User: What surface of the target, a lipoate-protein ligase from the TACK group, does this nanobody cover?

Target sequence: MRRTSMGKTLKVEMTMNVSEGRIVNVTISGDFFAYPSETLEELELEIRGKTVEEALKIIDDYEGRVKLVGASLQDVKQLIQQAGREKPDRKSPA

Starting nanobody: QVQLQESGGGLVQAGGSLRLSCAASGNDAGFTNLGWYRQAPGKEREFVAAIDWDGETIYADSVKGRFTISRDNAKNTVYLQMNSLKPEDTAVYYCASSYRIYWGQGTQVTVSS

Predicted complex (target, then binder):
């Protein structure tokens, strides 16, 4: 999943366990910087095994613990929320 | 796509100064955020400073007050002015245009006592 913020690219790659509704893996990348950068890596690890709703609350807790330029944690939340609602593999075959 | 070229590294005495440059080229060079990381032998690469397109900056705590990042948007170039250099600042300095995507080849900075 990819989003451009102020003409920049922010990418969230997320894998879900569809039957459990839980995040297996997430990687955040893009045209931005984060400090401390290890704190953003910690965020990625912390949301593994969580539902999307739980992940959004965890991301809120990281506000003020990591500073970003070129993107925001709100942008990350929005992409994760969108990815959780997109389910071509989870949609009823209708 | 962005290509990055660092320059300005070298050998300097403790207490001295250097200015590093990073020239960005490619289709998105004028809109990209630019920053610096460094890697000392046997250590992991660490963040130094970054500047966004609007001129907002971040500095690692270890360099605040000694290093200044600036940007010349007309030249798509970012500068790292390094003052009051210490032997601990010895590292290869990498220009970067994004988190986890693009780095330059690096420029060596050696600070002797």
């Amino acid at each position: 999943m990819r989003r451009t913020s102020m003409g920049k690219t922010l990418k969230v790659e997320m894998t879900m366990n569809v039957s459990e509704g839980r995040i297996v893996n997430v990687t955040i990348s893009g045209d931005f910087f984060a400090y401390p950068s290890e704190t953003l890596e910690e965020l990625e690890l912390e949301i593994r095994g969580k539902t999307v709703e739980e992940a959004l609350k965890i991301i809120d807790d990281y506000e003020g613990r990591v500073k970003l330029v070129g993107a925001s944690l709100q942008d990350v939340k929005q992409l994760i929320q969108q990815a959780g609602r997109e389910k071509p593999d989870r949609k009823s075959p209708a | 796509q962005v290509q990055l070229q660092e320059s300005g590294g070298g050998l300097v005495q403790a207490g001295g100064s250097l200015r590093l440059s990073c020239a960005a080229s490619g289709n998105d060079a004028g809109f990209t955020n630019l920053g610096w990381y460094r890697q000392a032998p046997g250590k992991e690469r660490e963040f130094v400073a970054a500047i966004d397109w609007d001129g907002e900056t971040i500095y690692a705590d270890s360099v605040k007050g000694r290093f200044t990042i600036s940007r010349d948007n007309a030249k798509n170039t970012v500068y790292l002015q390094m003052n009051s250099l210490k032997p601990e600042d010895t590292a290869v300095y990498y220009c970067a245009s994004s988190y986890r995507i693009y780095w330059g080849q690096g420029t060596q900075v050696t600070v002797s006592s």

Expert: It covers strands bearing the target's Phe33, Tyr35, Lys67 and Val69, the loop at Asp31, and a helix carrying Leu40, Glu41 and Glu44. The binder's Tyr37, Phe47, Ala50 and Ala96 gather around target Phe33, while its CDR1 meets Asp31, CDR2 meets Val69, and CDR3 reaches the helix. Numbering is sequential along each chain and follows no antibody scheme. All structures and binding outcomes here come from a model, and none is measured.

User: Each round alters the parent sequence, the best design so far. What do T32S and L34M in CDR1, with D52T in CDR2, do?

Expert: Together they are predicted to be damaging. In the parent, binder Thr32 hydrogen-bonds to target Asp31, Leu34 grazes target Phe33, and Asp52 rests against target Val69. The variant cannot be placed reliably, so no single substitution can be blamed, and the starting sequence stays.

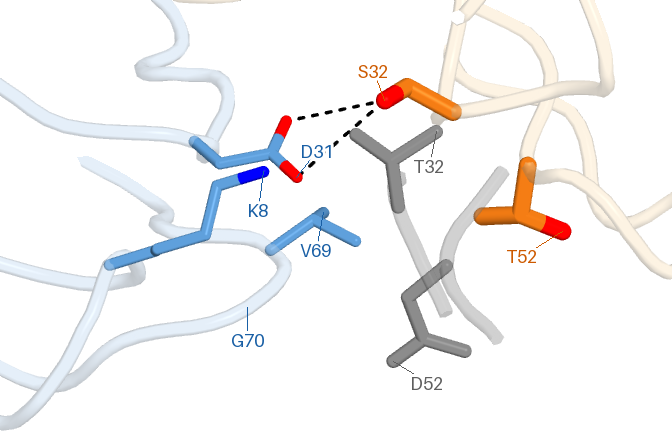
D52T and T32S near target Lys8, Asp31 and Val69, with old side chains gray, new ones orange and target residues blue. Dashes in these pictures mark polar contacts in a single prediction; the text goes by what most predictions agree on, which may be fewer bonds.

User: What about F31T, D52T and S98G, one in each CDR?

Expert: The modelled interaction gets stronger, and all three carry forward. Binder Thr31 keeps the backbone hydrogen bond to target Lys8. Thr52 still meets target Val69, now joined by binder Glu56, and Gly98 only skims the stretch where serine pressed on target Asp31. Binder Ile58 and Tyr99 lose target Leu68 and Ile28, respectively. Removing a charge beside valine or making room at 98 may help, but the credit is shared.

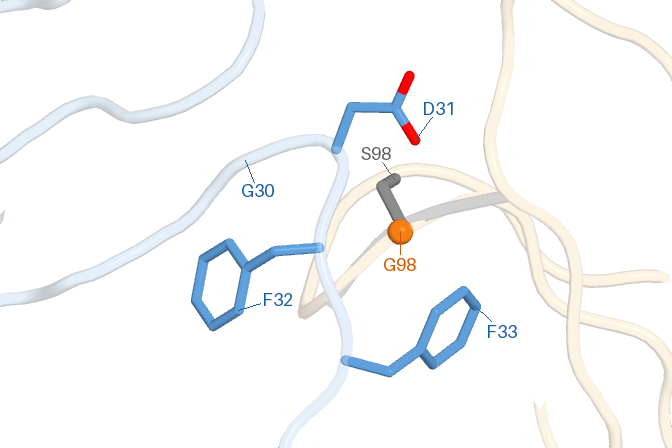
S98G beside target Gly30, Asp31, Phe32 and Phe33.

User: And I58W in CDR2 with Y99R in CDR3?

Expert: That is a poorer predicted binder, so the parent stays. Binder Ile58 lies against target Tyr35, Lys67 and Val69. Tyr99 pairs its backbone with target Gly30 and Phe32 and contacts Phe32 and Leu40. No dependable pose emerges afterward; tryptophan may be too bulky, or arginine ill suited to hydrophobic neighbours.

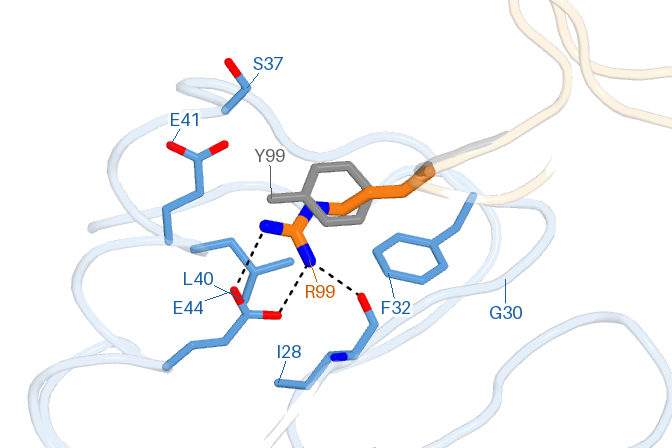
Y99R among target Ile28, Phe32, Leu40, Glu41 and Glu44.

User: How does N33L in CDR1 fare alone?

Expert: It is predicted to be very harmful and is dropped. Binder Asn33 hydrogen-bonds to target Asp31 through both backbone and side chain, and touches target Phe33. Leucine is similar in size but has no polar tip, which probably explains why the model finds no convincing arrangement.

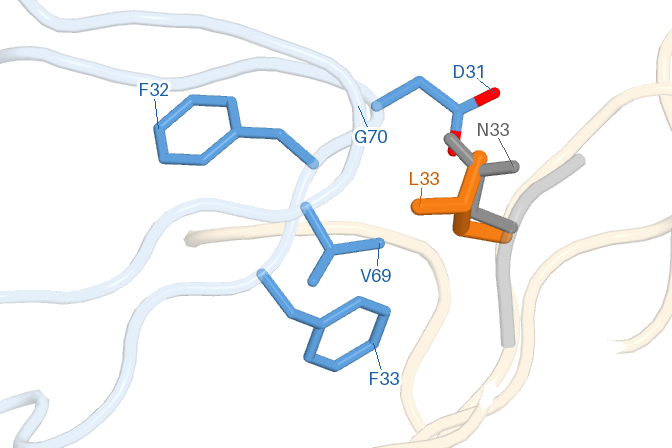
N33L near target Asp31, Phe32 and Phe33.

User: Next door, what does T32K do?

Expert: It is expected to help, and joins the parent sequence. Binder Thr32's hydrogen bond to target Asp31 disappears, and lysine only brushes that residue. The contacts don't explain the gain, though a positive charge near the aspartate could attract it from a distance.

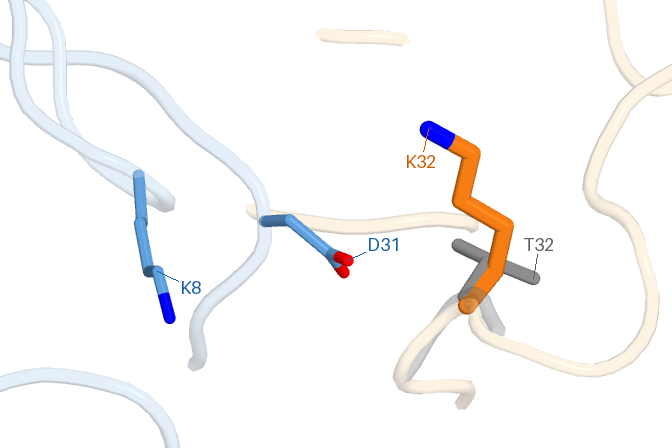
T32K near target Lys8 and Asp31.

User: What happens with A96L, Y99V and R100G, all in CDR3?

Expert: The modelled interaction gets much weaker, and none is kept. Binder Leu96 still meets target Phe33. Val99 preserves the backbone pairing but loses tyrosine's reach to target Ile28 and Leu40. Gly100 gives up arginine's contact with target Thr27, hydrogen bond to the Ile28 backbone and salt bridge with Glu44. Losing the long side chains is a plausible cause.

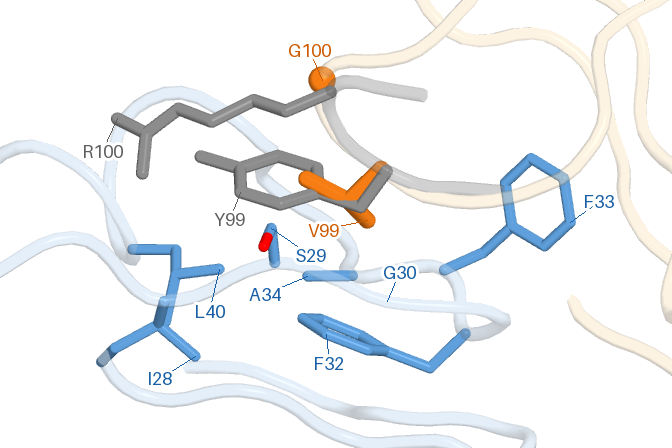
Y99V and R100G beside target Ile28, Gly30, Phe32 and Leu40.

User: How about N33S?

Expert: This is a poorer predicted binder, and asparagine stays. Binder Ser33 keeps its backbone hydrogen bond to target Asp31 and still touches Phe33, but the side-chain hydrogen bonds vanish. Taken with leucine, this suggests the position needs both polarity and enough reach.

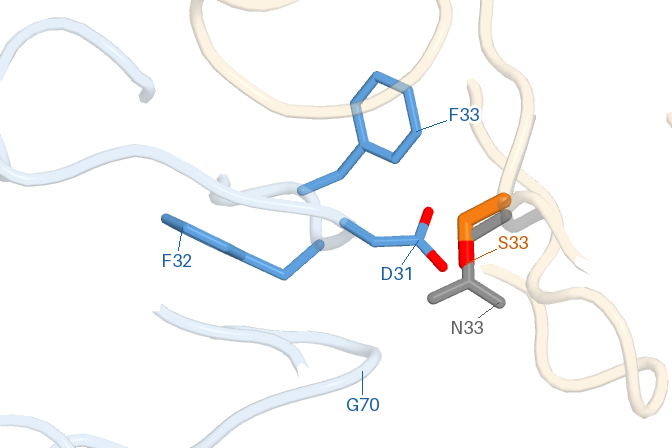
N33S next to target Asp31 and Phe33.

User: What of K32N, I58F and G98V together?

Expert: They are predicted to be severely damaging, leaving the parent unchanged. The binder loses a positive charge near target Asp31, gains a rigid ring where Ile58 meets target Tyr35, Lys67 and Val69, and adds bulk at 98. With no trustworthy pose, their effects cannot be separated.

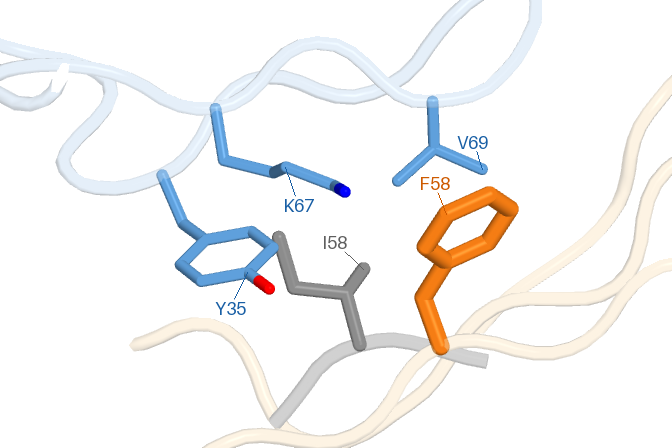
I58F by target Tyr35, Lys67 and Val69.

User: And L34M by itself?

Expert: It is predicted to be tolerated, with no real change, so leucine stays. Either binder residue makes only glancing contact with target Phe33, which suggests that this CDR1 side chain contributes little directly.

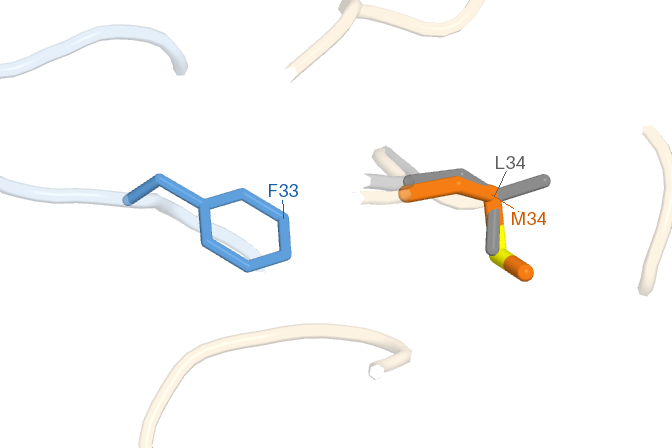
L34M near target Phe33.

User: What follows from T52G and E56R in CDR2, plus G98T?

Expert: The set is expected to hurt badly and is discarded. Binder Gly52 nearly lets go of target Val69, while Arg56 trades Val69 for a hydrogen bond to the target's Leu68 backbone. Thr98 presses on target Asp31, Phe32 and Phe33. Binder Asn33 loses its backbone bond to Asp31, and Ile58 shifts from target Tyr35 to Phe33. The new contacts seem to displace more useful ones.

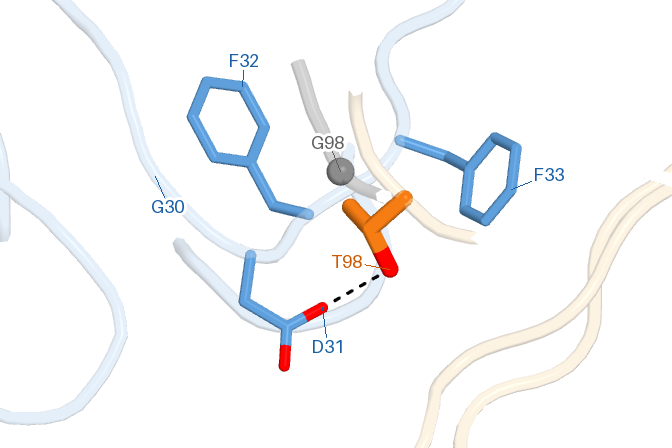
G98T against target Asp31, Phe32 and Phe33.

User: What does G98M do alone?

Expert: The modelled interaction gets weaker, so glycine remains. Methionine leans on target Gly30 and Asp31, while binder Ile101 loses Gly30. Binder Arg100 gains a salt bridge with target Glu41, but binder Lys64 approaches the like-charged target Lys67. A side chain at 98 may keep CDR3 from settling closely.

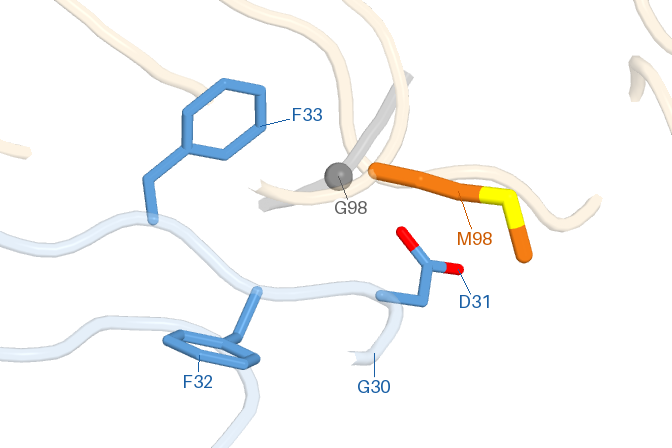
G98M beside target Gly30, Asp31, Phe32 and Phe33.

User: And G35F in CDR1 with G98Q?

Expert: That pair gives a far poorer predicted binder and is not kept. Both binder glycines lie just within reach of target Phe33, and the variant has no reliable placement. Either larger side chain could crowd the space that ring occupies.

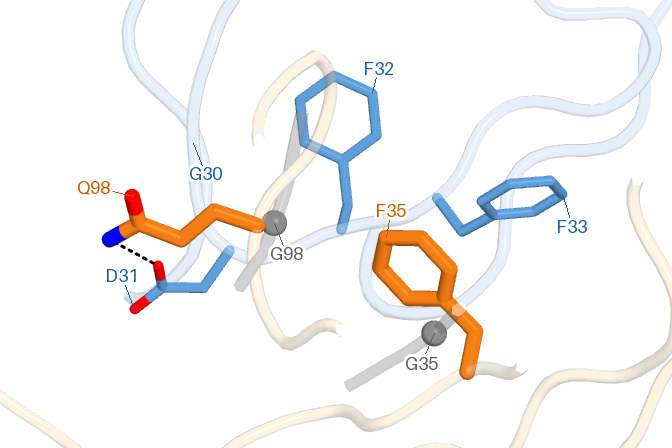
G98Q and G35F around target Asp31 and Phe33.

User: How do K32D, I58F and the CDR3 substitution S97K fare?

Expert: They are predicted to be very harmful, and the parent stands. Binder Asp32 and Lys97 lose their predecessors' light contacts with target Asp31 and Phe33, and Phe58 keeps only target Val69. Binder Asn33 loses Phe33 and its backbone bond to Asp31, and Thr52 loses Val69, although Tyr99 gains target Ala34. Repulsion between the aspartates and a poorly fitting ring could both contribute.

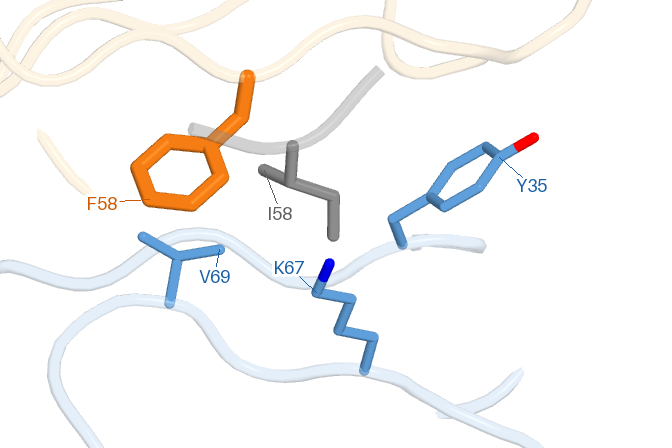
I58F near target Tyr35, Lys67 and Val69.

User: What about G35A alone?

Expert: It is expected to hurt greatly, so Gly35 stays. Adding just a methyl group near target Phe33 leaves the model unable to seat the binder convincingly. As with phenylalanine here, the likely reading is that the target's ring needs the space, though the binder's own fold might also require glycine.

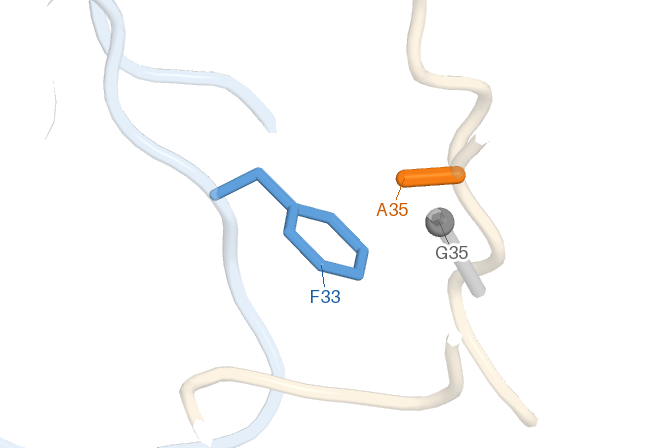
G35A next to target Phe33.

User: And L34I?

Expert: It is predicted to be harmless but brings no gain, and the parent is retained. Like leucine and methionine, binder Ile34 only grazes target Phe33, so these similarly sized hydrophobic residues appear interchangeable.

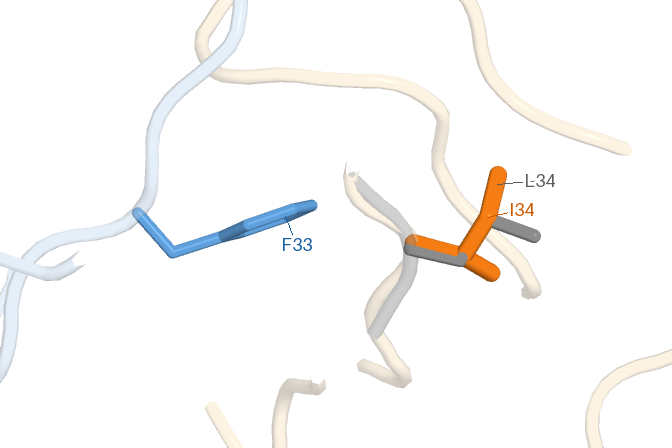
L34I near target Phe33.

User: What does T52V do?

Expert: It makes a poorer predicted binder, and threonine stays. Both binder residues rest against target Val69, so the contacts offer no explanation. Valine swaps a hydroxyl for a methyl, and that hydroxyl may support CDR2's shape or suit a partly exposed site.

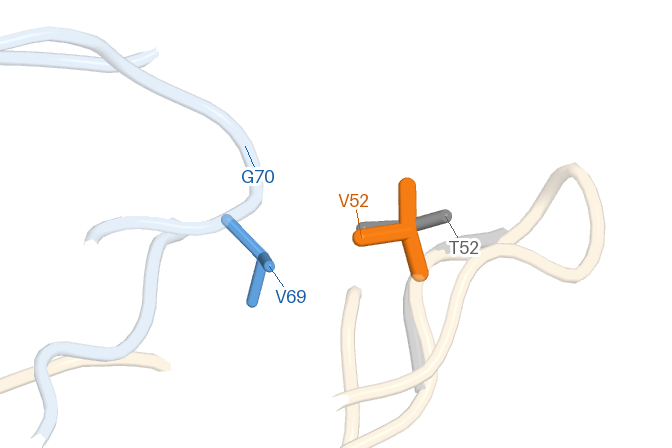
T52V beside target Val69 and Gly70.

User: How about A29S in CDR1 with I58L?

Expert: The pair is predicted to be advantageous and enters the parent sequence. Binder position 29 has no lasting target contact either way. Leu58 keeps target Tyr35, Lys67 and Val69 and adds Ala34. Binder Lys32 gains a backbone hydrogen bond to target Asp31, although binder Lys64 nears target Lys67. Leucine's different branching may fit the strands better, but neither substitution is tested alone.

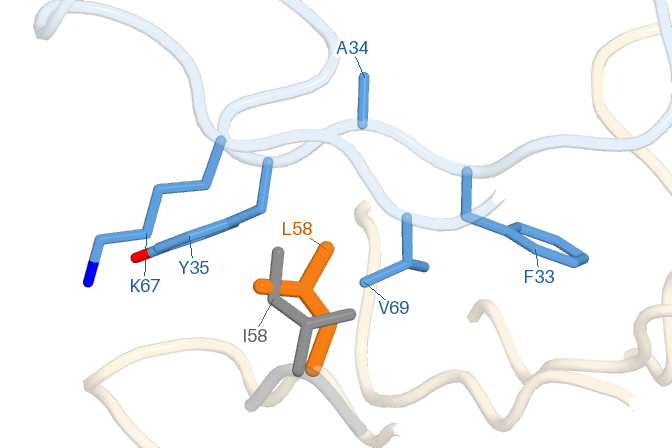
I58L among target Ala34, Tyr35, Lys67 and Val69.

User: And N33S, G35L and R100Y?

Expert: The modelled interaction gets far weaker, with no credible pose, and all are dropped. The substitutions shorten the binder's hydrogen-bonding partner for target Asp31, add bulk beside target Phe33, and remove the charge that pairs with target Glu44. The first two echo earlier losses, so tyrosine's own effect is unclear.

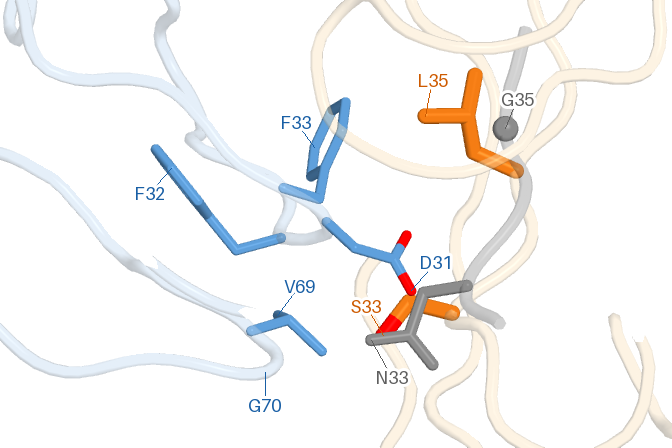
N33S and G35L near target Asp31, Phe32 and Phe33.

User: Which design comes out best overall?

Expert: The one carrying A29S, F31T, T32K, D52T, I58L and S98G. It is a far better predicted binder than the start, with moderate confidence in its modelled interface.

Final sequence: QVQLQESGGGLVQAGGSLRLSCAASGNDSGTKNLGWYRQAPGKEREFVAAITWDGETLYADSVKGRFTISRDNAKNTVYLQMNSLKPEDTAVYYCASGYRIYWGQGTQVTVSS

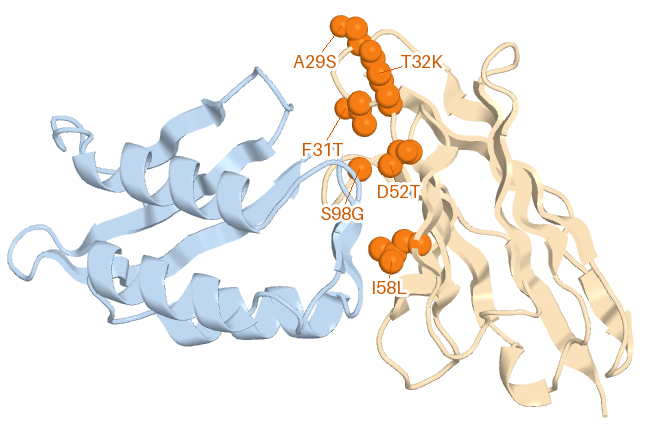
The whole final complex, with the target pale blue, the binder pale orange and side chains that differ from the start as orange spheres.

User: What does this target want from a binder?

Expert: The predictions favor room around target Phe33, with glycine at binder positions 35 and 98 and a surround of Tyr37, Phe47, Ala50 and Ala96. At target Asp31, they favor the hydrogen-bonding amide of binder Asn33, with lysine at 32. Across target Tyr35, Lys67 and Val69, they favor an aliphatic residue such as leucine at binder 58 and the small, polar threonine at 52. Binder Tyr99 supplies backbone pairing and a ring against target Ile28, Phe32 and Leu40, while Arg100 supplies positive charge for target Glu44, though neither is varied alone. Binder position 34 accepts leucine, isoleucine or methionine.

The predictions argue against enlarging either glycine, replacing Asn33 or putting valine at 52. On weaker evidence from combined substitutions, they also disfavor aromatic rings at 58, negative charge at 32, and giving up Tyr99 or Arg100.